# Side-chain substitutions in a minibinder against a carbon-nitrogen hydrolase

A loop proline, flanked by a glutamate and a tyrosine, was the landmark of the site studied on this carbon-nitrogen hydrolase. An 88-residue minibinder lay against it, between aromatic and charged patches. All structures and effects on binding described here were computed, and none was measured.

Target sequence: MRVALIPMQVEDGNFGANWREFKRRFNEALEHRPDFIVFPEYCLTGFREWDFSGAELYDEITARVSELARKNNVYVVFGLLEPYKNCVYNSALLIGRNGEVLLKHRKFQEPYKFCTGNTVRTARTEFGKVAIIICGDLYNRRIAKWVRRKRPDFLFVPMEYSPEYGEPNEEDIAAMSERVGLLGVKTFIVNSFPPGGAWVFDGDGTLIGESRGEELLLWEGQP

Starting binder: MRRRSGRGRAIPISKPERRALLKFVEDRARKRGLTPEEFMREVLEDEELFEREAREYYGGRFELDFESLLDMYESEIRRILERLEAAR

This is the structural model for those sequences.
């Protein structure tokens, strides 16, 4: 299994610029012949100031990313804003090699104005059973209970770490390591730039891959 | 397990989560007749106050893990207060 983690630059409220950047980074990842290309939390719209207008792009974004996945025969994981009834969710999708939506996760740990998810779903791939959680979900005990019950073989975590703090330091990484160890699942984490960064942890919380800034992280191995 | 040792682990915070914290601090400080800085110092020293204020503010959001939310908020509050001290 080959996983490309893309800590792409995200410009809040600018779908046009983000789509150009997404495509550029997607094509960069393809040079490594990946099975999975993984993008950050709401990476195509960003989010600021409780402006949920980016949720209106849900169908267009999904269609565009599905076409990229289908055309290139790859899995894609990415975050986006999801409108549903009178709610907006902070969501992430797994797009299959044929462009189908295989998995949707709605973030649990999202205070104020977002609606929250209440279940963790899994999907089967030729590499095993996969789940998605989002950013602060890594620290949510209800999430941990769901993940232990569902027993995925590996986990993707799209993230946005606040750019005001610069690159995650050793304490930040140790906190992620501890939470991954509690989940007991190999975990792939990607953060938007700025500040970027990507991490791969074994199920015991051992850090086995890391990149900084916008640097693509390629991981190859078994789940 | 208690996370109130005062050591503060860096916990990832997104832009909307940080904005939620700042709005929480502003609104709850105003209700108590405090400045935002005074409120932040009080909730760092009084864990019961911190939890009560957060639960009142966010209501019945049952999917939220208040323990991890408070840990994330505490980490950010310490960072904000450190910046304020450095700016004096």
């Amino acid at each position: 299994m080959r996983v490309a983690l893309i800590p792409m630059q995200v410009e809040d409220g600018n779908f046009g610029a983000n789509w150009r950047e997404f495509k550029r980074r997607f094509n960069e990842a393809l040079e490594h012949r990946p099975d999975f290309i993984v993008f950050p939390e709401y990476c195509l719209t960003g989010f600021r100031e409780w402006d949920f207008s980016g949720a209106e792009l849900y169908d267009e974004i999904t269609a565009r990313v599905s076409e990229l996945a289908r055309k290139n025969n790859v899995y894609v994981v990415f975050g986006l804003l999801e409108p549903y009834k009178n709610c907006v969710y902070n969501s992430a999708l797994l797009i299959g090699r044929n462009g189908e939506v295989l998995l949707k996760h709605r973030k649990f740990q999202e205070p104020y104005k977002f609606c929250t998810g209440n279940t963790v779903r899994t999907a089967r791939t030729e590499f095993g059973k996969v789940a998605i959680i989002i950013c602060g979900d890594l620290y949510n005990r209800r999430i941990a209970k769901w993940v232990r019950r569902k027993r995925p073989d590996f986990l993707f975590v799209p993230m946005e770490y606040s750019p005001e703090y610069g690159e995650p330091n050793e304490e930040d990484i140790a906190a992620m390591s501890e939470r991954v160890g509690l989940l007991g699942v190999k975990t792939f984490i990607v953060n938007s730039f700025p500040p970027g960064g990507a991490w791969v942890f074994d199920g015991d919380g051992t850090l086995i891959g890391e990149s900084r800034g916008e640097e693509l992280l390629l991981w190859e191995g078994q789940p | 397990m208690r996370r109130r040792s005062g050591r503060g682990r860096a916990i990832p915070i997104s832009k909307p989560e940080r904005r939620a914290l700042l709005k929480f601090v502003e609104d709850r400080a105003r209700k108590r007749g405090l400045t935002p800085e005074e409120f932040m110092r009080e909730v760092l020293e009084d864990e019961e106050l911190f939890e009560r204020e957060a639960r009142e503010y966010y209501g019945g959001r049952f999917e939220l893990d208040f323990e991890s939310l408070l840990d994330m908020y505490e980490s950010e509050i310490r960072r904000i207060l450190e910046r304020l001290e450095a700016a004096r």

Substitutions were always made in the binder, and each design was built from, and compared with, the best design so far.

## 1. P12L and E63S

Binder loop residue Pro12 packed against target Tyr139 and Tyr161, while Glu63 lay against target Thr116 and Asn118 and hydrogen-bonded through its backbone to Asn140. With P12L and E63S, predicted affinity rose sharply, and both were kept. Leu12 reached target Tyr161, Tyr165, Pro168 and Asp172, whereas Ser63 had no steady contact. Leucine probably filled this largely aromatic patch better, although the substitutions were not separated.

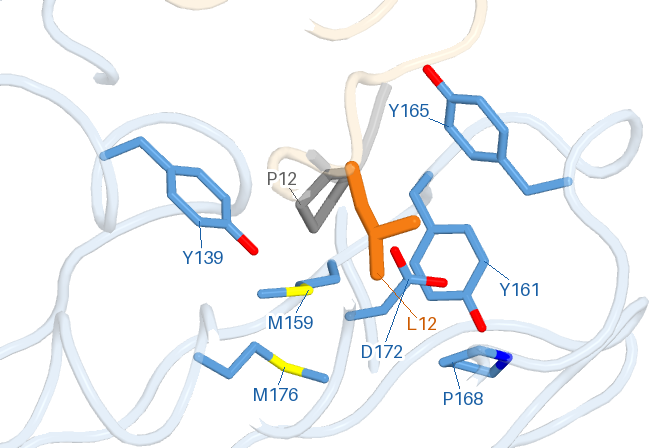
P12L near target Tyr139, Tyr161, Tyr165 and Pro168, with the old side chain gray, the new one orange and target residues blue. Here and below, any dashes link polar atoms that lie close in one sampled model; the description keeps to bonds found in a majority of the models.

## 2. D71E and R83K

In the binder's fourth helix, Asp71 formed a salt bridge with target Arg141, and Arg83 grazed Glu164 and Tyr165. D71E with R83K left predicted affinity essentially unchanged and was not retained. Glu71 bridged to target Arg179 as well, and Lys83 hydrogen-bonded to the Glu164 backbone. Such polar contacts may barely repay the cost of displacing water.

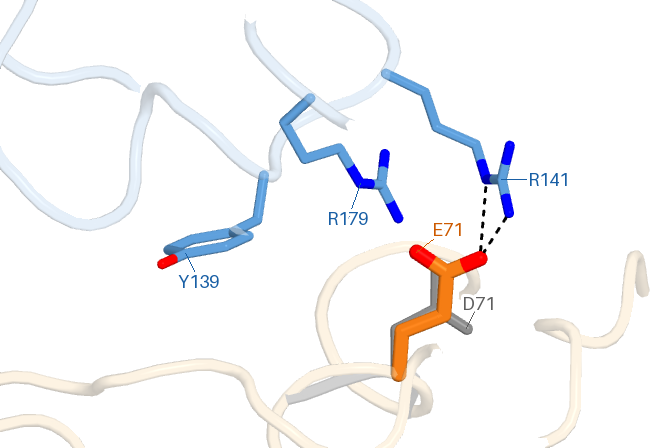
D71E beside target Tyr139, Arg141 and Arg179.

## 3. S14K and R79K

Binder loop residue Ser14 sat lightly against target Lys107, Cys135 and Glu160 to Ser162; Arg79 packed on target Tyr165 and paired with Asp172. S14K with R79K was predicted to impair binding severely. No reliable bound arrangement emerged. Lysine may have been too large for the recess around Ser14, or a poor replacement for arginine's flat guanidinium group.

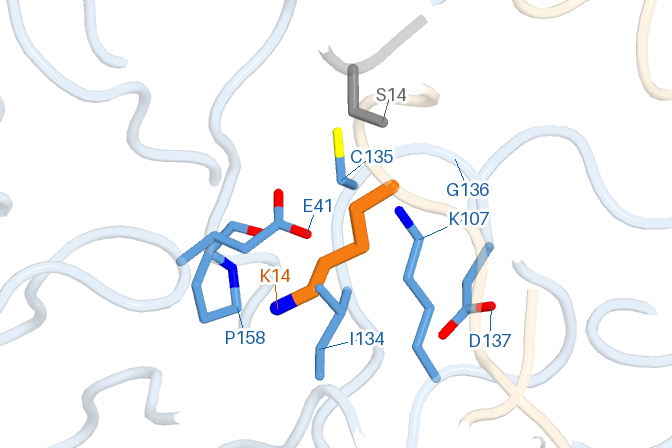
S14K, laid onto the earlier design's pose, near target Glu41, Lys107 and Cys135.

## 4. R18K and Y73H

R18K replaced a first-helix arginine that brushed target Ser162, Glu164 and Tyr165, and Y73H a fourth-helix tyrosine that just reached target Pro111. Predicted affinity fell. Lys18 gained a salt bridge to Glu164, while His73 had no lasting contact. These small changes did not readily explain the decline.

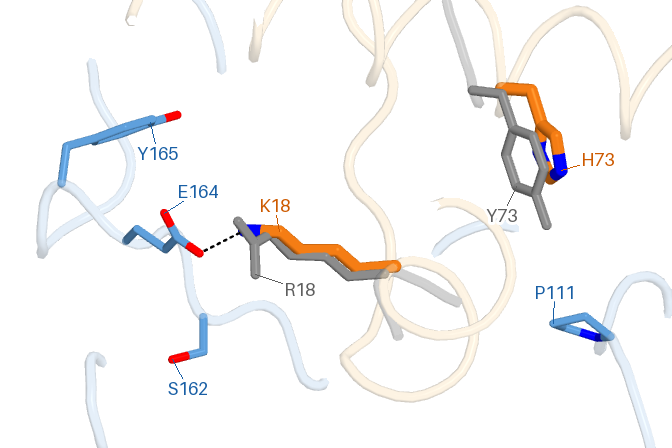
R18K and Y73H with target Pro111, Ser162, Glu164 and Tyr165.

## 5. E17Q and R79A

Binder Glu17 paired with target Lys107 and packed on Pro111, close to the like-charged Glu110. E17Q was combined with R79A, at the arginine contacting target Tyr165 and Asp172. Predicted affinity dropped steeply, and the binder could not be placed with confidence. Arg79 had also been replaced in design 3, which cast suspicion on its loss without isolating it.

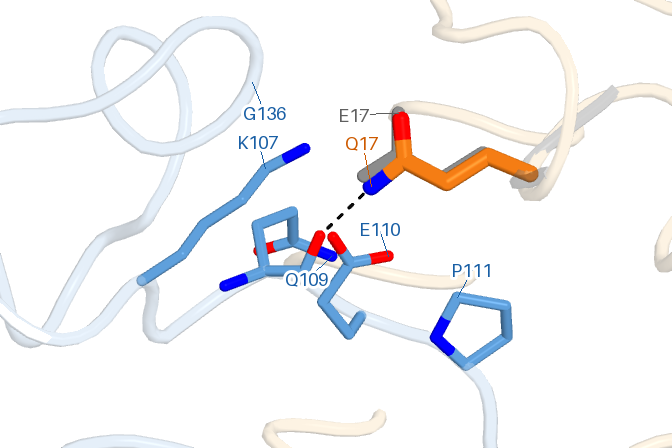
E17Q near target Lys107, Glu110 and Pro111.

## 6. K15N and A20E

In the first helix, Lys15 formed salt bridges with target Asp12 and Glu160, and Ala20 rested on target Pro111. K15N with A20E was predicted to impair binding greatly. The complex had no dependable pose. Asparagine lacks the charge and reach to join those acids, and glutamate may have crowded the proline.

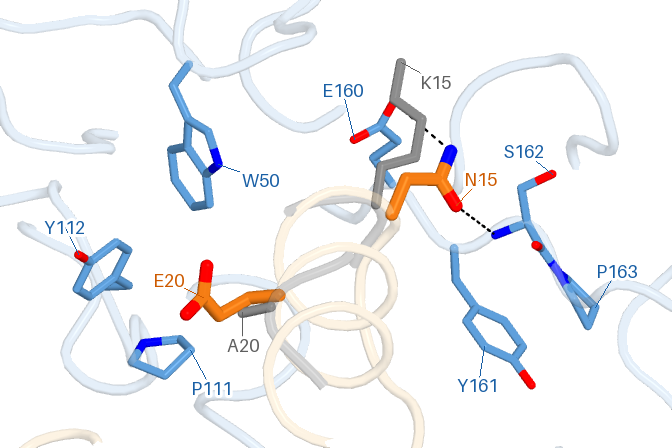
K15N and A20E among target Trp50, Pro111, Tyr112 and Glu160.

## 7. I13V and S68Q

Binder Ile13 packed on target Tyr165 and shared a backbone hydrogen bond with Ser162; Ser68 touched target Asn140 and bonded to the Arg141 backbone. I13V and S68Q together lowered predicted affinity. Val13 kept its contacts, but Gln68 exchanged the serine's for packing on Tyr139, and binder Glu17 lost its salt bridge. The longer glutamine may have shifted the binder.

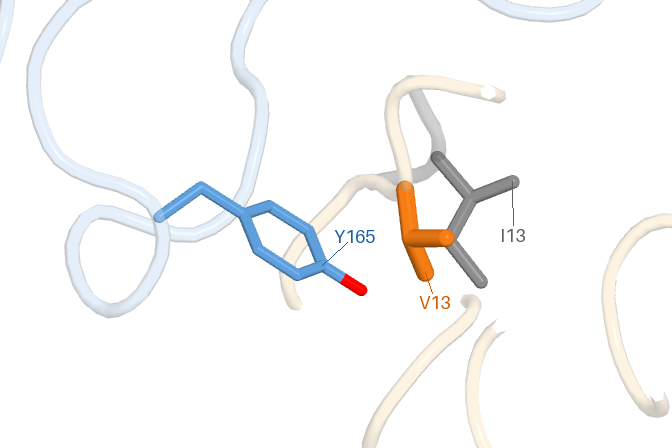
I13V beside target Tyr165.

## 8. R9Y and K15H

R9Y altered a loop arginine at the fringe of target Asn169, Glu171 and Asp172, and K15H the lysine between target Asp12 and Glu160. The predicted loss of affinity was large. No credible complex was obtained. Histidine is shorter than lysine and mostly neutral, so this result, like design 6, suggested that the acids needed a long cation.

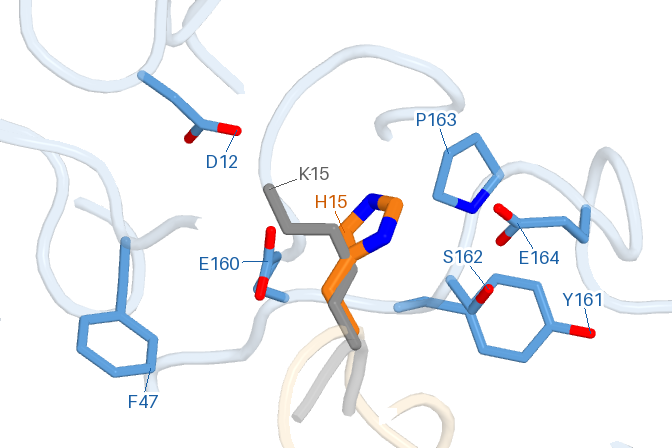
K15H near target Asp12, Phe47 and Glu160.

## 9. D65H and E67V

Binder Asp65 hydrogen-bonded through its backbone to target Gln109, and Glu67, early in the fourth helix, formed a salt bridge with target Arg141. Predicted affinity fell heavily with D65H and E67V. The binder's position became uncertain. Removing acids beside Arg141 plausibly cost electrostatic attraction, and Asp65 may also have stabilized the start of the helix.

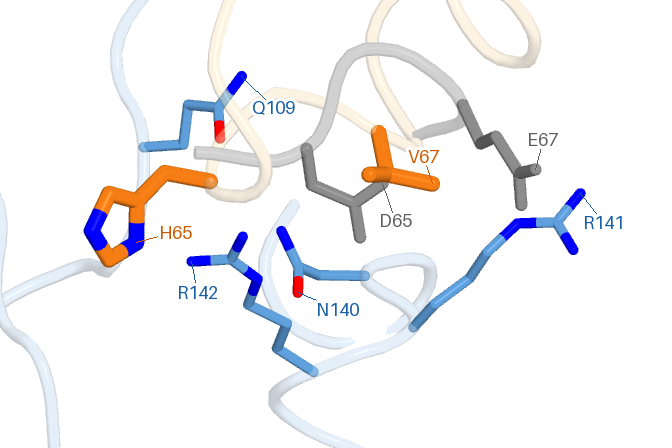
D65H and E67V, laid onto the earlier design's pose, near target Gln109, Asn140, Arg141 and Arg142.

## 10. R19V and Y58H

Arg19, in the binder's first helix, paired with target Glu49, while Tyr58, in the third, skimmed target Pro111. R19V with Y58H was predicted to improve binding, and both were carried forward. Val19 packed against Glu49 and Tyr112, His58 settled on Pro111, and binder Lys15 and Pro16 gained contacts. The smaller side chains may have allowed closer seating, outweighing the lost salt bridge.

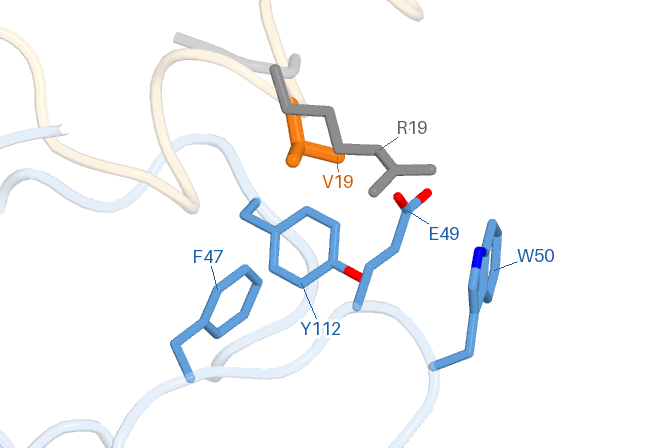
R19V among target Phe47, Glu49, Trp50 and Tyr112.

## 11. I11M and E17Q

Binder Ile11 lay on target Tyr139, and Glu17 still contacted target Lys107 and Pro111. I11M with E17Q made no appreciable difference to predicted affinity and was set aside. Met11 kept the tyrosine contact, and Gln17 kept the proline contact without the salt bridge. That bridge therefore seemed dispensable here, pointing further toward R79A in design 5.

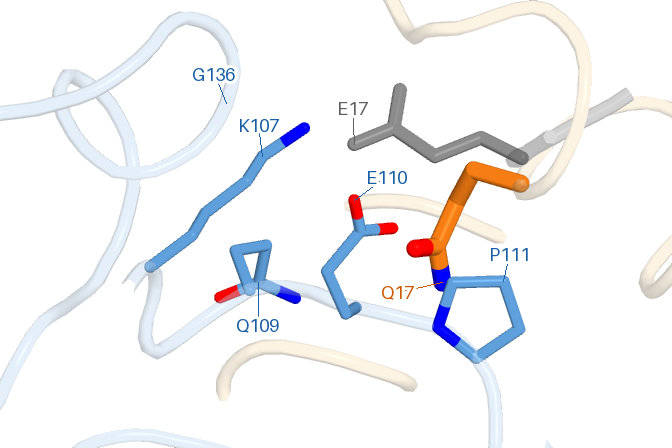
E17Q beside target Lys107, Gln109, Glu110 and Pro111.

## 12. V19P and Y73S

V19P replaced the valine packed on target Glu49 and Tyr112, and Y73S the tyrosine at the edge of target Pro111. Together they were predicted to impair binding badly. No trustworthy pose remained. Proline may have distorted the first helix; alternatively, Tyr73, also replaced in design 4, may have supported the binder's own fold.

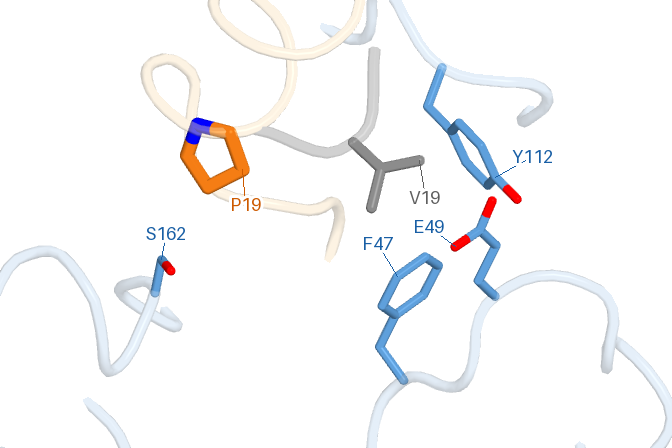
V19P, laid onto the earlier design's pose, near target Phe47, Glu49 and Tyr112.

## 13. P16S and R83T

Binder Pro16 nestled among target Tyr42, Phe47, Tyr112 and Phe114, and Arg83 hydrogen-bonded to the backbone of target Glu164. Predicted affinity held level with P16S and R83T, which were not adopted. Ser16 bonded to target Glu110, Thr83 made no persistent contact, and binder Val19 gained packing on Trp50. These new interactions may have offset the lost aromatic packing.

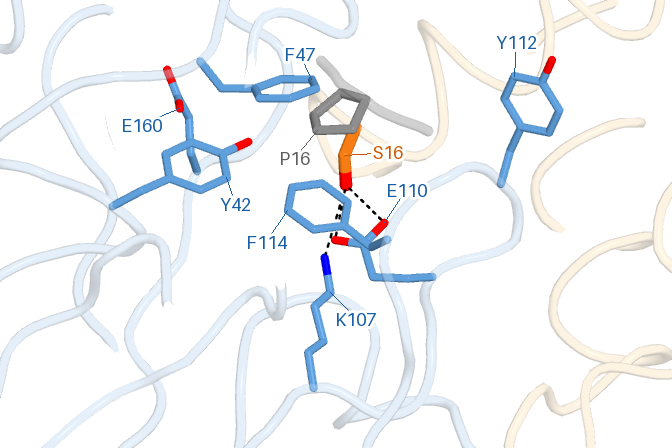
P16S among target Tyr42, Phe47, Glu110, Tyr112 and Phe114.

## 14. S14T and L69F

S14T added a methyl group to the serine near target Cys135 and Glu160, and L69F enlarged a fourth-helix leucine resting on target Pro111. Predicted affinity fell sharply. The binder could no longer be positioned reliably. Crowding at either site was a plausible cause.

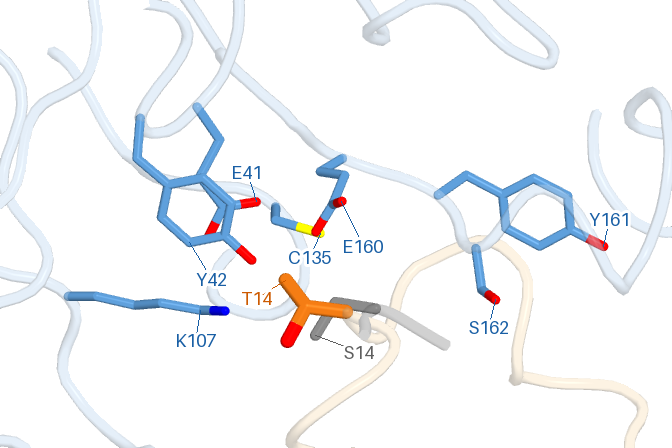
S14T near target Lys107, Cys135, Glu160 and Tyr161.

## 15. K23Y and D71T

Lys23, in the binder's first helix, only grazed target Trp50, and Asp71 by now had no steady partner. With K23Y and D71T, predicted affinity rose, giving a new best design so far. Tyr23 both packed against and hydrogen-bonded to target Glu49 and Trp50, while Thr71 remained unengaged. The tyrosine's ring and hydroxyl suited this mixed surface and probably supplied the gain, though it was not tested alone.

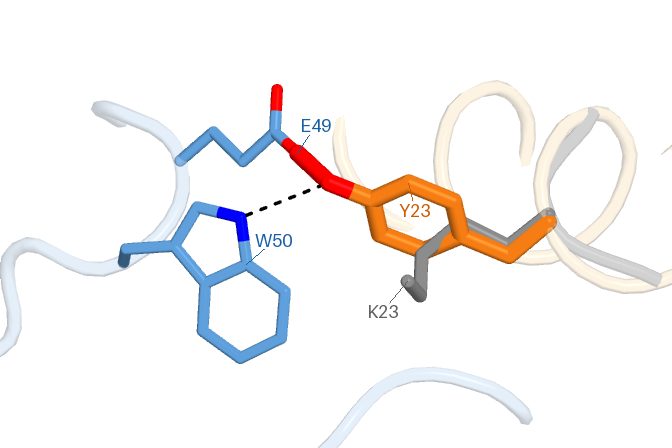
K23Y beside target Glu49 and Trp50.

## 16. S14A and R61Y

Ser14 still lightly touched the recess around target Cys135, while binder loop residue Arg61 hydrogen-bonded to the backbone of target Glu110, Tyr112 and Phe114. S14A with R61Y was predicted to impair binding markedly. Ala14 kept only faint contacts; Tyr61 packed on Pro111 and bonded to the Lys113 backbone. Tyrosine probably could not replace arginine's array of donors, although the missing serine hydroxyl may also have mattered.

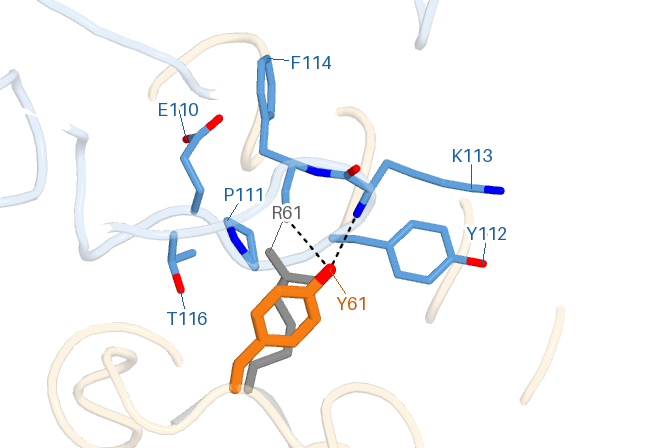
R61Y against target Glu110, Pro111, Tyr112, Lys113 and Phe114.

## 17. P16W and L64F

P16W changed the proline in the target's aromatic pocket, and L64F a loop leucine lying along target Gln109 to Pro111. A large fall in predicted affinity followed. Trp16 bonded to Tyr42 and packed on Phe47, Arg48 and Glu49, away from Tyr112 and Phe114, while Phe64 retained only Gln109. Since serine had been tolerated at position 16, excess bulk seemed likelier than loss of proline to be responsible.

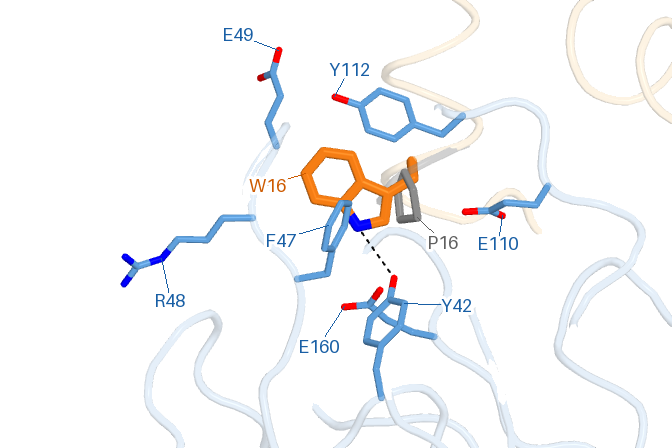
P16W near target Tyr42, Phe47, Arg48, Glu49 and Tyr112.

## 18. S68D and L69R

Binder Ser68 now hydrogen-bonded to target Gln109 and the Tyr139 backbone, and Leu69 packed on target Pro111. Introducing S68D and L69R reduced predicted affinity greatly. Asp68 turned to Arg141, forming a salt bridge, and Arg69 made only glancing contacts. The new ion pair apparently could not compensate for the serine's hydrogen bonds and the leucine's packing.

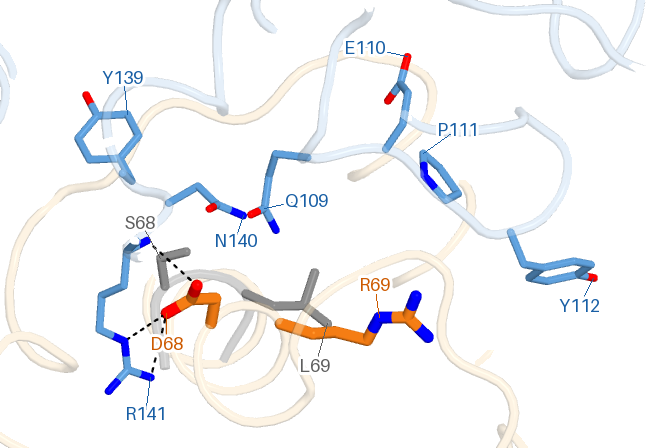
S68D and L69R near target Gln109, Pro111, Tyr139 and Arg141.

## What the target favored

Design 15 was the best overall, carrying P12L, R19V, K23Y, Y58H, E63S and D71T. Its predicted affinity was far above that of the start, and its interface was modelled with confidence.

Final binder: MRRRSGRGRAILISKPERVALLYFVEDRARKRGLTPEEFMREVLEDEELFEREAREYHGGRFSLDFESLLTMYESEIRRILERLEAAR

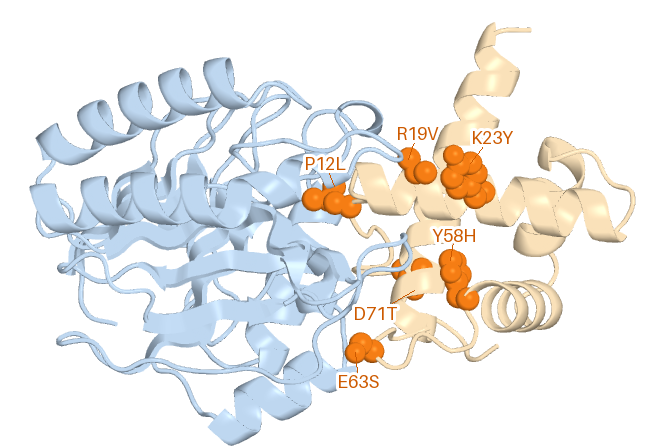
The final complex, with the target pale blue, the binder pale orange and side chains that differ from the start as orange spheres.

The predictions favored packing on the target's rings: binder Leu12 on Tyr161 and Tyr165, Val19 on Tyr112, Tyr23 on Trp50, and Ala20, His58, Leu64 and Leu69 around Pro111. They also favored keeping binder Lys15 between target Asp12 and Glu160, Arg61 against the loop backbone, acids at 65 and 67 beside Arg141, and Arg79 on Tyr165. Small residues suited binder positions 14, 16 and 68, with serine preferred at 14 and 68.

Because substitutions came in pairs, these assignments remained inferences. The predictions argued against added bulk at 14, 16, 64 or 69, proline at 19, replacing Tyr73, and giving up close packing merely to gain a salt bridge.